Designing a nanobody against UbiT

The target is the ubiquinone anaerobic biosynthesis accessory factor UbiT from Pseudidiomarina.

Target sequence: MVIPKVVEQLPAVTKACLRYTPDALIAASMSAAMNQILRHELRRGEFAFLQHRWVRVQVTDLDFSFYVSVAADEARPRLQVSVREQAADVTMRGEMPSLLLMISNKVDPDTLFFRRKLLIAGDTELGLQIKNLLDTIELKERLPGFLYRLSDQVAEQILTQQSLTGVN

Starting nanobody, numbered sequentially along the chain: QVQLQESGGGLVQPGGSLRLSCAASGLTGDVYGMSWYRQAPGKERELVATTDSFDGSTQYADSVKGRFTISRDNAKNTVSLQMNSLKPEDTAVYYCNLLLMEGGSLKIYWGQGTQVTVSS

A model of the two together, with the target as the first chain:
Amino acid sequence: MVIPKVVEQLPAVTKACLRYTPDALIAASMSAAMNQILRHELRRGEFAFLQHRWVRVQVTDLDFSFYVSVAADEARPRLQVSVREQAADVTMRGEMPSLLLMISNKVDPDTLFFRRKLLIAGDTELGLQIKNLLDTIELKERLPGFLYRLSDQVAEQILTQQSLTGVN
Amino acid sequence: QVQLQESGGGLVQPGGSLRLSCAASGLTGDVYGMSWYRQAPGKERELVATTDSFDGSTQYADSVKGRFTISRDNAKNTVSLQMNSLKPEDTAVYYCNLLLMEGGSLKIYWGQGTQVTVSS
Repeated sequence: MVIPKVVEQLPAVTKACLRYTPDALIAASMSAAMNQILRHELRRGEFAFLQHRWVRVQVTDLDFSFYVSVAADEARPRLQVSVREQAADVTMRGEMPSLLLMISNKVDPDTLFFRRKLLIAGDTELGLQIKNLLDTIELKERLPGFLYRLSDQVAEQILTQQSLTGVN
Repeated sequence: QVQLQESGGGLVQPGGSLRLSCAASGLTGDVYGMSWYRQAPGKERELVATTDSFDGSTQYADSVKGRFTISRDNAKNTVSLQMNSLKPEDTAVYYCNLLLMEGGSLKIYWGQGTQVTVSS
């Protein structure tokens, strides 16, 4: 039940929302969400390779970047999120629709890299580790069923609008 | 079979220069990036220099900025590392690294390594 025009305007709306939201609130909200969604991988130590390393996620159509690392607590590791510009060991770069396709499991992430919709710059070994870990995470098992179905419909509409099927 | 062959390592006195080279052969896809890493005894492997296939940008470890220069010959699928003003702390095995789009998947390939020793 996803309206195509709403999906086409999603980046512009998101960019406007980010502009009017304080940085601290954005960072705290993203940190809370990411730590909740990824709690099992964090407890299993699967993000240990990020300790003392920073990943920049550059969302080019939103003119927005966020930075992720892992703060290791002896009892529970946590993801740290910053939205203030800083140095990073690796940058993963793309437009919001492409990043949504990657996390939705609608498109193999390698296809997005093959078509230059997503790019890795910097420490490429670190970047590939991140990509491969994210590839193992299925949002279907992490979201309430309604939210997953909505995200799935949005990703289907993005895929159709960007004409990614059959492109070579 | 994809193979990376490093060359140019050796023994050099402090303040000297070396040029490392890495030639890629057996490529089955598009090269996304080539990089140099190094590993000193008892330390973890670290990135030294990398070049981006998309916009040609380069990135260097802080410890080598201004002294090392990475360059790439796309026609020969060769990456080089010019190392000037070498210091004893640059002593390590230097590895070539290739990020390749092969069969629709991104894959990393490593060379065997070439030893660089900076000593009197």

All structures and effects on binding described here are computed predictions, not laboratory measurements.

1. The starting nanobody, the first baseline, receives Q59N and L106F. Q59 in CDR2 only grazes target A88, D89, A121 and G122, while L106 in CDR3 rests against target F113 and L128. Predicted affinity falls. The candidate has no reliably modelled binding mode, so crowding by the larger ring at 106 is only a possibility.

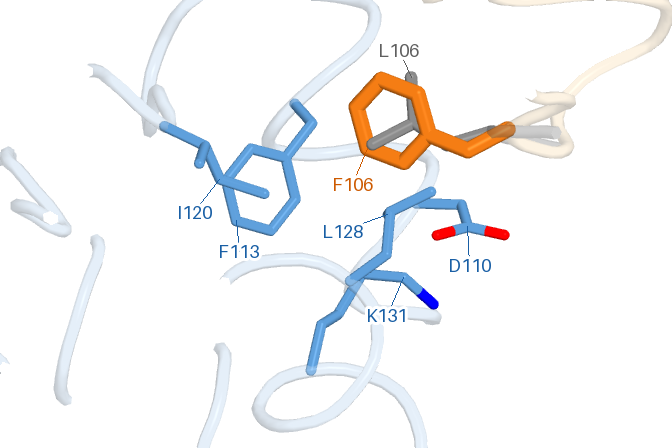
L106F near target F113 and L128, with the old side chain gray, the new one orange and target residues blue. These views use one predicted model apiece and draw its polar contacts as dashes; the text counts only contacts that most of the models share.

2. Y32L is paired with I108V. In CDR1, Y32 hydrogen-bonds to the backbone of target F113 and F114 and lies against F113 and R116; I108 in CDR3 meets target E125 and L128. The candidate ranks lower than the baseline, and its placement is uncertain. Both side chains shrink and leucine lacks tyrosine's hydroxyl, so either mutation could be responsible.

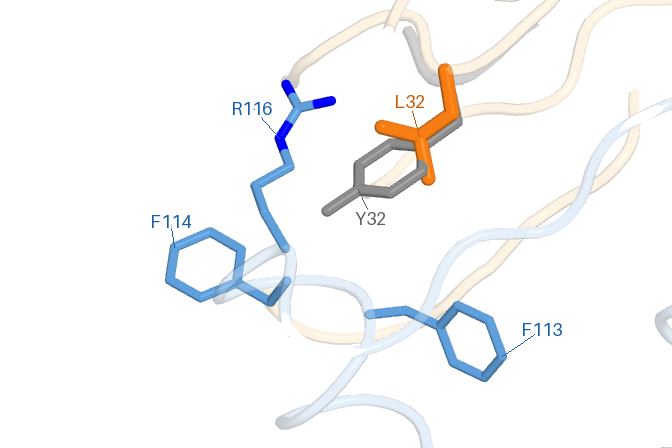
Y32L beside target F113, F114 and R116.

3. Y32Q alone replaces the same tyrosine, with its backbone bonds to target F113 and F114, by a flexible amide. The mutation is predicted to diminish binding, and again no dependable complex emerges. Glutamine can form hydrogen bonds, so polarity alone seems insufficient; the ring's shape and reach probably matter.

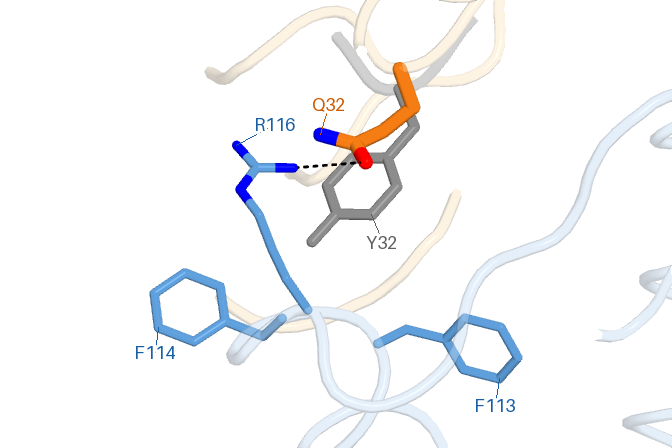
Y32Q with target F113, F114 and R116.

4. Y32N puts a shorter amide at this site by target F113, F114 and R116, and L99Y enlarges a CDR3 residue that touches target T124. The predicted effect is negative. With the docking unresolved, the result fits a need for tyrosine at 32 but says little about 99. The starting design remains the baseline.

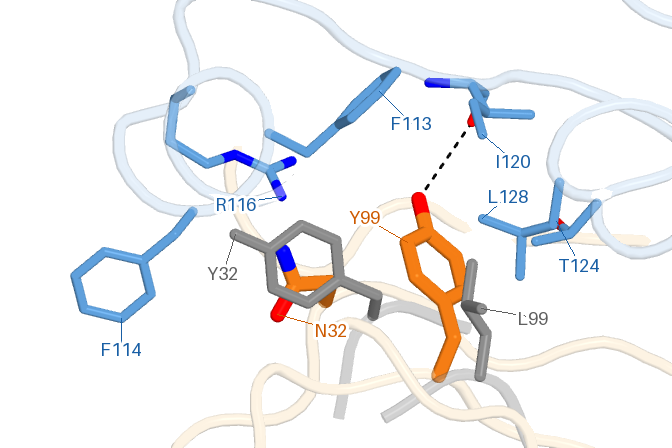
Y32N and L99Y amid target F113, F114, R116 and T124.

5. Q59E and S105K introduce charges at two marginal positions: Q59 skims the target around A121 and G122, and S105 in CDR3 just reaches target D110. Predicted affinity is essentially unchanged, and neither mutation is kept. E59 meets A121 and hydrogen-bonds to the G122 backbone, K105 forms salt bridges with target D108 and D110, and binder Y32 loses touch with target R116. The gains may be offset by that loss or by the cost of drawing charges out of water.

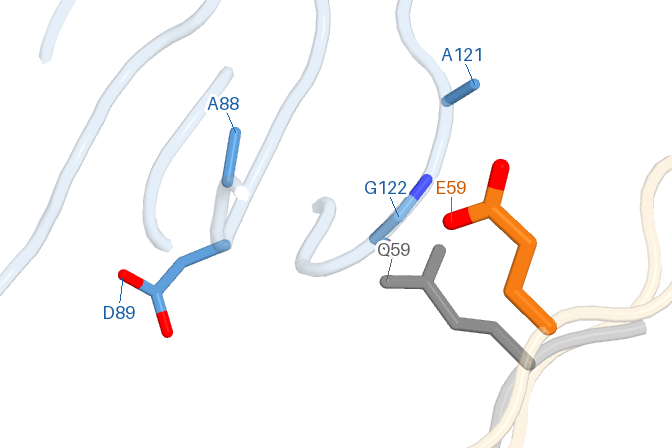
Q59E near target A88, D89, A121 and G122.

6. S105K, at the edge of target D110, is now combined with M101F, which alters a CDR3 methionine lying against target F113 and F114. Predicted affinity rises sharply, and this candidate becomes the baseline. F101 contacts D110 and F114, while K105 again bridges D108 and D110. A rigid ring plausibly suits the aromatic patch, and lysine complements the adjacent acids. The previous candidate had the same salt bridges without benefit, which hints at a role for F101, though neither mutation is tested alone.

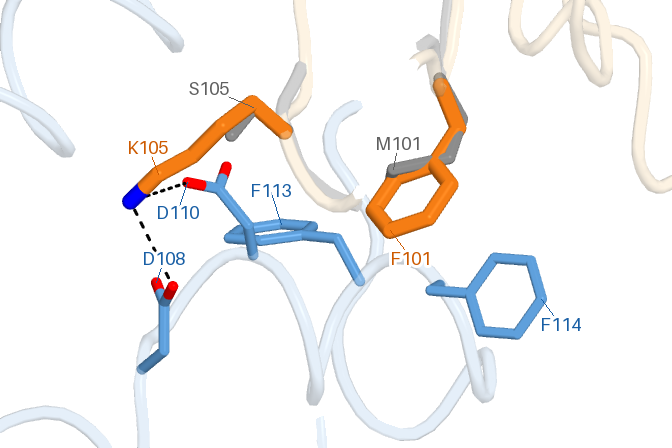
M101F and S105K with target D108, D110, F113 and F114.

7. T50S trims a CDR2 residue that sits against target G122, and I108Y enlarges the one beside target E125 and L128. This candidate ranks lower. S50 hydrogen-bonds to the G122 backbone, Y108 keeps both neighbors, and binder Q59 and L106 gain contact with target G122 and D110, respectively. The contacts do not explain the decline.

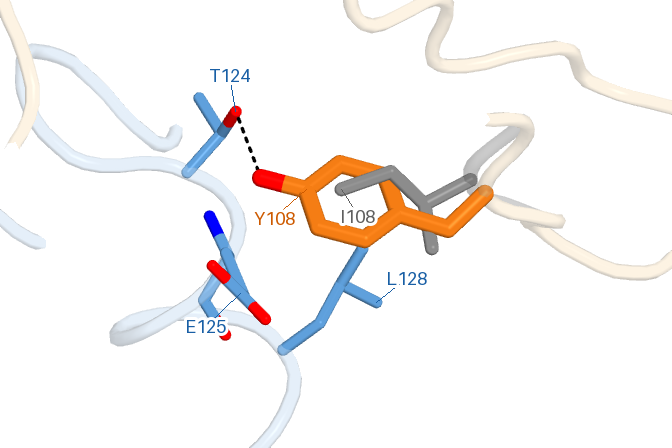
I108Y beside target T124, E125 and L128.

8. F54E places an acid in CDR2 where phenylalanine leans on target R116 and L119, while I108L shifts the branch point of the side chain next to target E125 and L128. The pair is predicted to boost binding and is carried forward. E54 forms a salt bridge with R116, and L108 retains only E125. Binder D52 also bridges to R116, the binder's Y32 backbone bonds to it, and framework R45 pairs with E125. Better charge matching is a plausible cause, but the contribution of L108 cannot be separated.

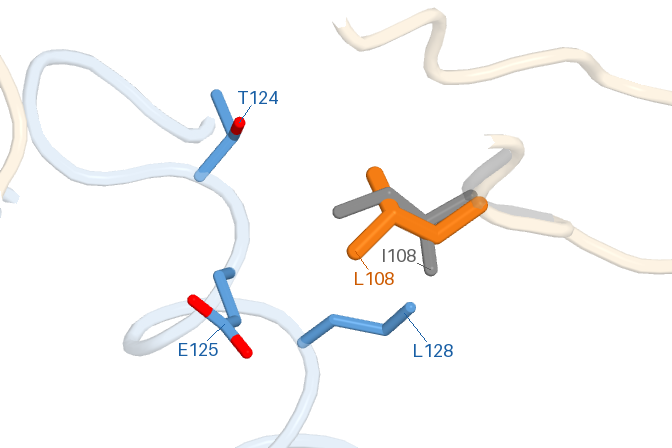
I108L with target T124, E125 and L128.

9. D52Y replaces the CDR2 aspartate paired with target R116, and F101G removes the ring against target D110 and F114. Predicted affinity falls steeply. Y52 reaches target A121 and bonds to the G122 backbone, but G101 scarcely meets F114, and binder D30 loses its contact there too. Binder L99 and L108 pick up target L128, apparently without compensating. Uncovering the aromatic patch is a likely cost, although the change at 52 may share the blame.

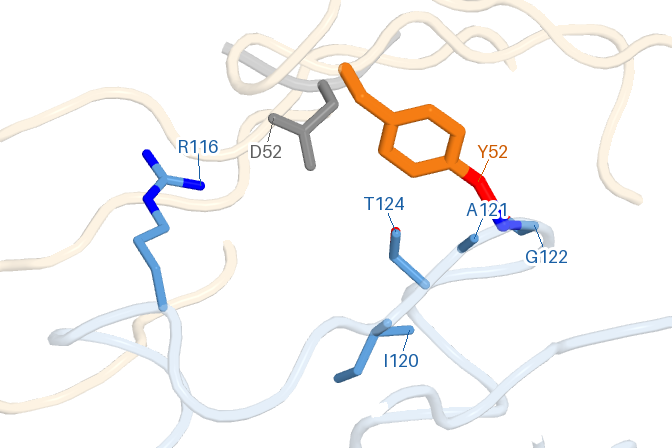
D52Y among target R116, I120, A121 and G122.

10. S53E alters a CDR2 serine that hydrogen-bonds to target R116, and K105H alters the lysine bridging target D108 and D110. The predicted effect is negative. E53 finds no lasting partner, H105 offers only a hydrogen bond to D110, and binder Y32 and D52 lose their bonds to R116. Shorter and mostly uncharged, histidine probably serves the acids poorly, while another carboxylate may unsettle the already acidic CDR2.

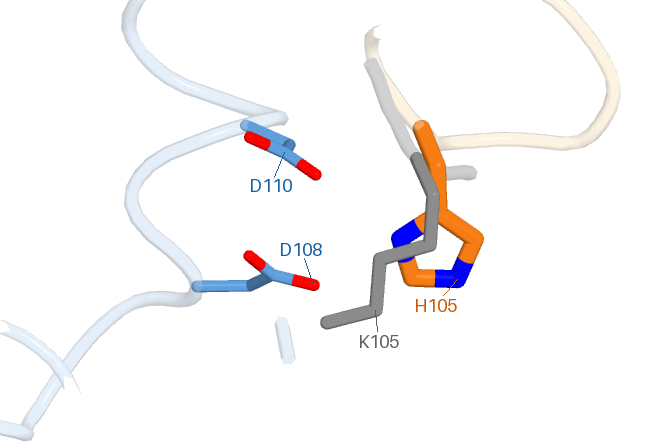
K105H facing target D108 and D110.

11. L99P and L106Y both lie in CDR3. L99 now only brushes target T124 and L128, whereas L106 nestles among target D110, F113, L128 and K131 and bonds to D110 through its backbone. The candidate ranks much lower, with no trustworthy binding geometry. Proline may distort the base of the loop, and tyrosine may be too bulky for the leucine's niche.

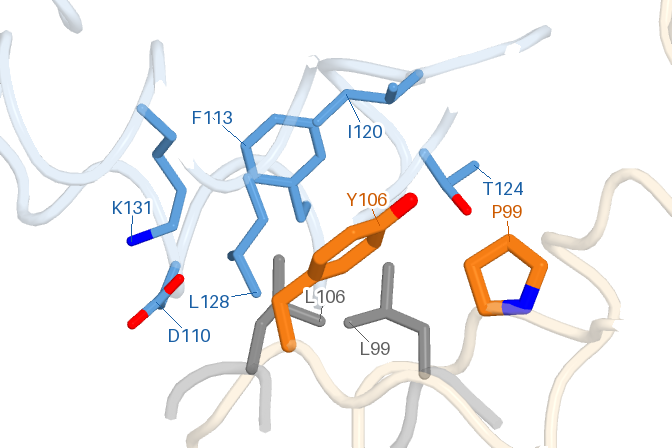
L106Y and L99P near target D110, F113, T124, L128 and K131.

12. V31A shortens a CDR1 residue with no stable target contact, and L106D puts a charge in the niche by target F113 and L128. Together they are predicted to diminish binding greatly. A31 remains uninvolved, while D106 keeps only faint contact with L128 and K131. Binder Y32 also loses a hydrogen bond it has come to make with the target I120 backbone. Aspartate is the likelier culprit, being poorly suited to greasy surroundings beside the target's own D110.

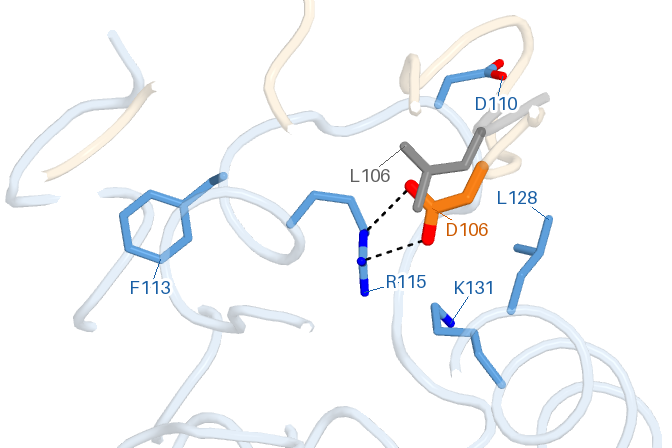
L106D with target D110, F113, L128 and K131.

13. T50P alone changes the threonine against target G122. Predicted affinity drops markedly. P50 makes no persistent contact, and binder Y32, S53 and Q59 lose their links to target I120, R116 and A121, respectively. Proline lacks a backbone NH and restricts the chain, so it probably deforms the strand that positions CDR2.

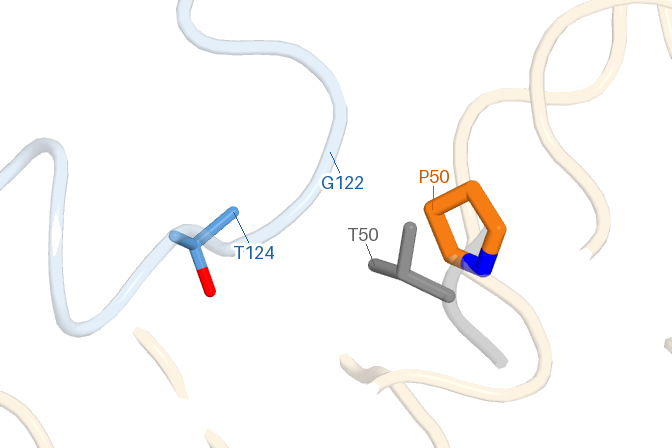
T50P near target G122 and T124.

14. D52L alone exchanges the aspartate that bridges to target R116 for a nonpolar residue of similar size. The candidate ranks higher and becomes the baseline. L52 settles against target L119 and A121, and binder F101 gains target F113, while binder Y32 gives up F113 and its backbone bond to R116. Covering the nonpolar face of the target's strand appears to be worth more than the salt bridge, perhaps because binder E54 remains beside the arginine.

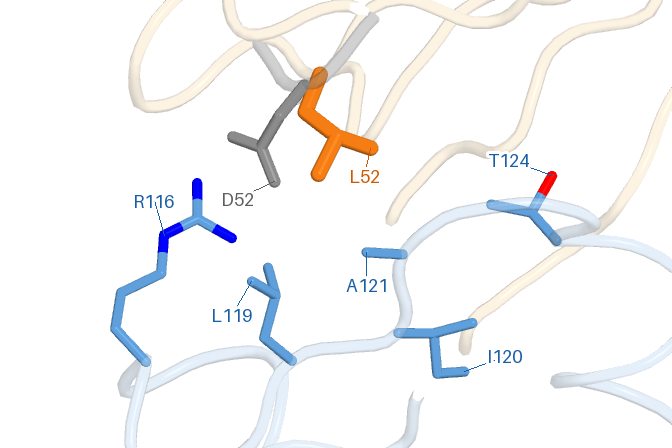
D52L beside target R116, L119 and A121.

15. E54D shortens the acid, which in this baseline lies against target R116 without a salt bridge. The predicted effect is neutral, so E54 stays. D54 keeps the contact and forms a salt bridge, suggesting that either acid serves and that exact pairing adds little.

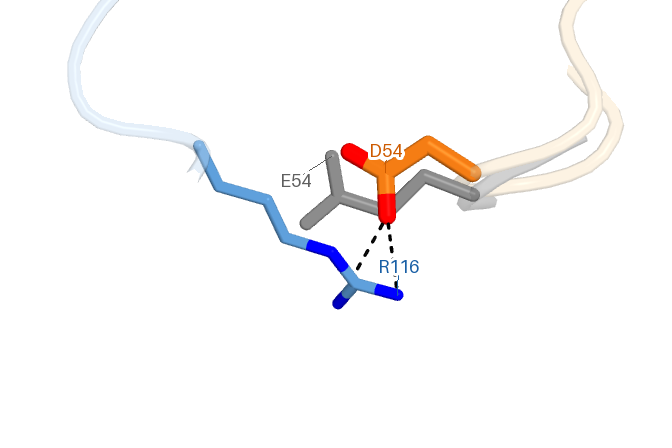
E54D next to target R116.

16. T50D brings a charge next to target G122, and F101Y adds a hydroxyl to the ring against target F113 and F114. Predicted affinity falls a long way. D50 stays against G122 and bonds to its backbone, while Y101 keeps F114 but trades F113 for D110. Partly burying a carboxylate near target D123 could be costly, as could the shift in the ring's contacts; the two cannot be disentangled.

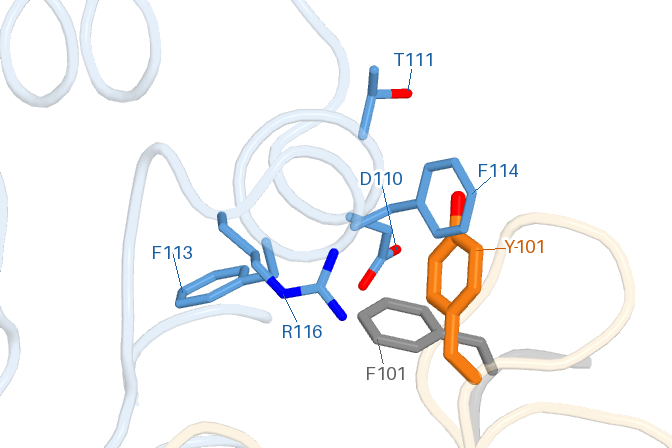
F101Y with target D110, F113 and F114.

17. F101E swaps the ring against target F113 and F114 for an acid, and L106M unbranches the leucine among target D110, F113, L128 and K131. The predicted effect is strongly negative. E101 holds only F114, and M106 keeps its backbone bond and contacts with D110 and F113 but loses L128 and K131. Both changes thin the nonpolar interface, and glutamate may also be repelled by D110.

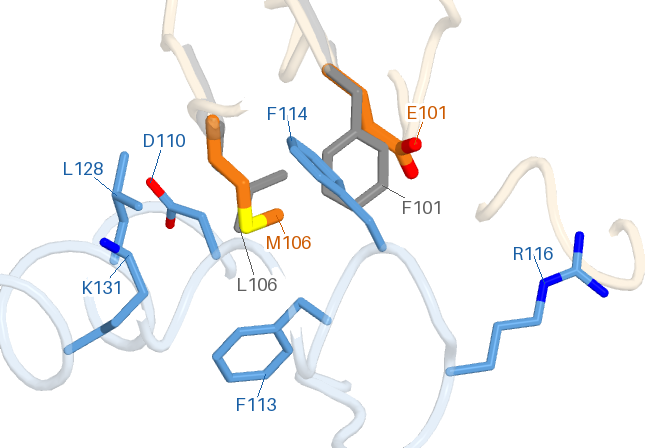
L106M and F101E amid target D110, F113, F114, L128 and K131.

18. D30L and Y32R alter CDR1, where D30 lightly skirts target F114 and Y32 bonds to the target I120 backbone. The candidate ranks far lower. L30 gains contact with F114 and R32 bonds to the F114 backbone, but R32 also lies close to the positive target R116. The nanobody shifts, separating its Y37 from target E125 and its F101 from target F113. Charge repulsion and the missing tyrosine are plausible causes.

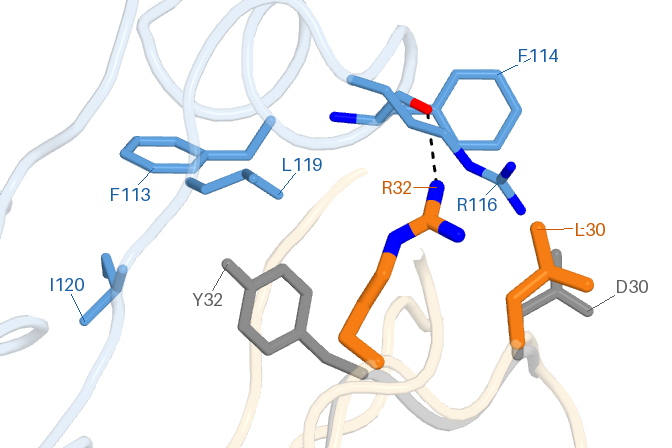
Y32R and D30L near target F113, F114, R116 and I120.

The best design is candidate 14, carrying D52L, F54E, M101F, S105K and I108L. It ranks far higher than the start, and its interface is predicted with confidence.

Final sequence: QVQLQESGGGLVQPGGSLRLSCAASGLTGDVYGMSWYRQAPGKERELVATTLSEDGSTQYADSVKGRFTISRDNAKNTVSLQMNSLKPEDTAVYYCNLLLFEGGKLKLYWGQGTQVTVSS

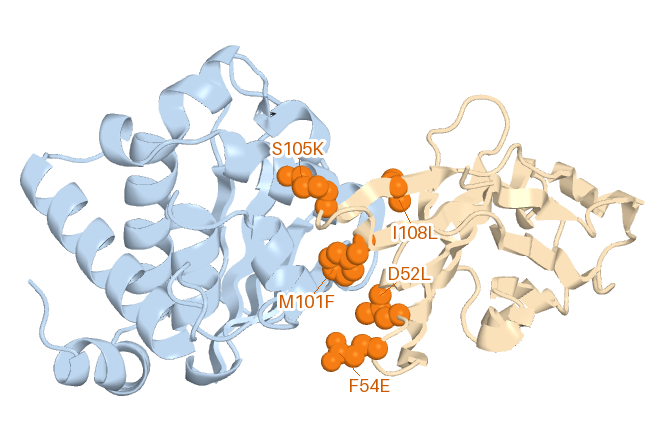
The final complex, with the target pale blue, the binder pale orange and side chains that differ from the start as orange spheres.

Against UbiT, the predictions favor close-fitting nonpolar side chains flanked by complementary charges. Binder F101 covers target F113 and F114, L106 fits among F113, L128 and K131, and L52 lies over L119 and A121. Lysine at binder 105 suits target D108 and D110, and either acid at 54 suits R116. Binder Y32 and T50, facing target I120 and G122, are best retained. Framework Y37, L47 and W110, never varied, join L108 around target D123 and E125.

The predictions disfavor proline at binder 50 and loss of tyrosine at 32, both tested alone. Paired mutations also caution against glycine or polar groups at 101, any replacement tried at 106, an acid at 50 and positive charge beside target R116. An added hydrogen bond or salt bridge does not by itself promise higher predicted affinity.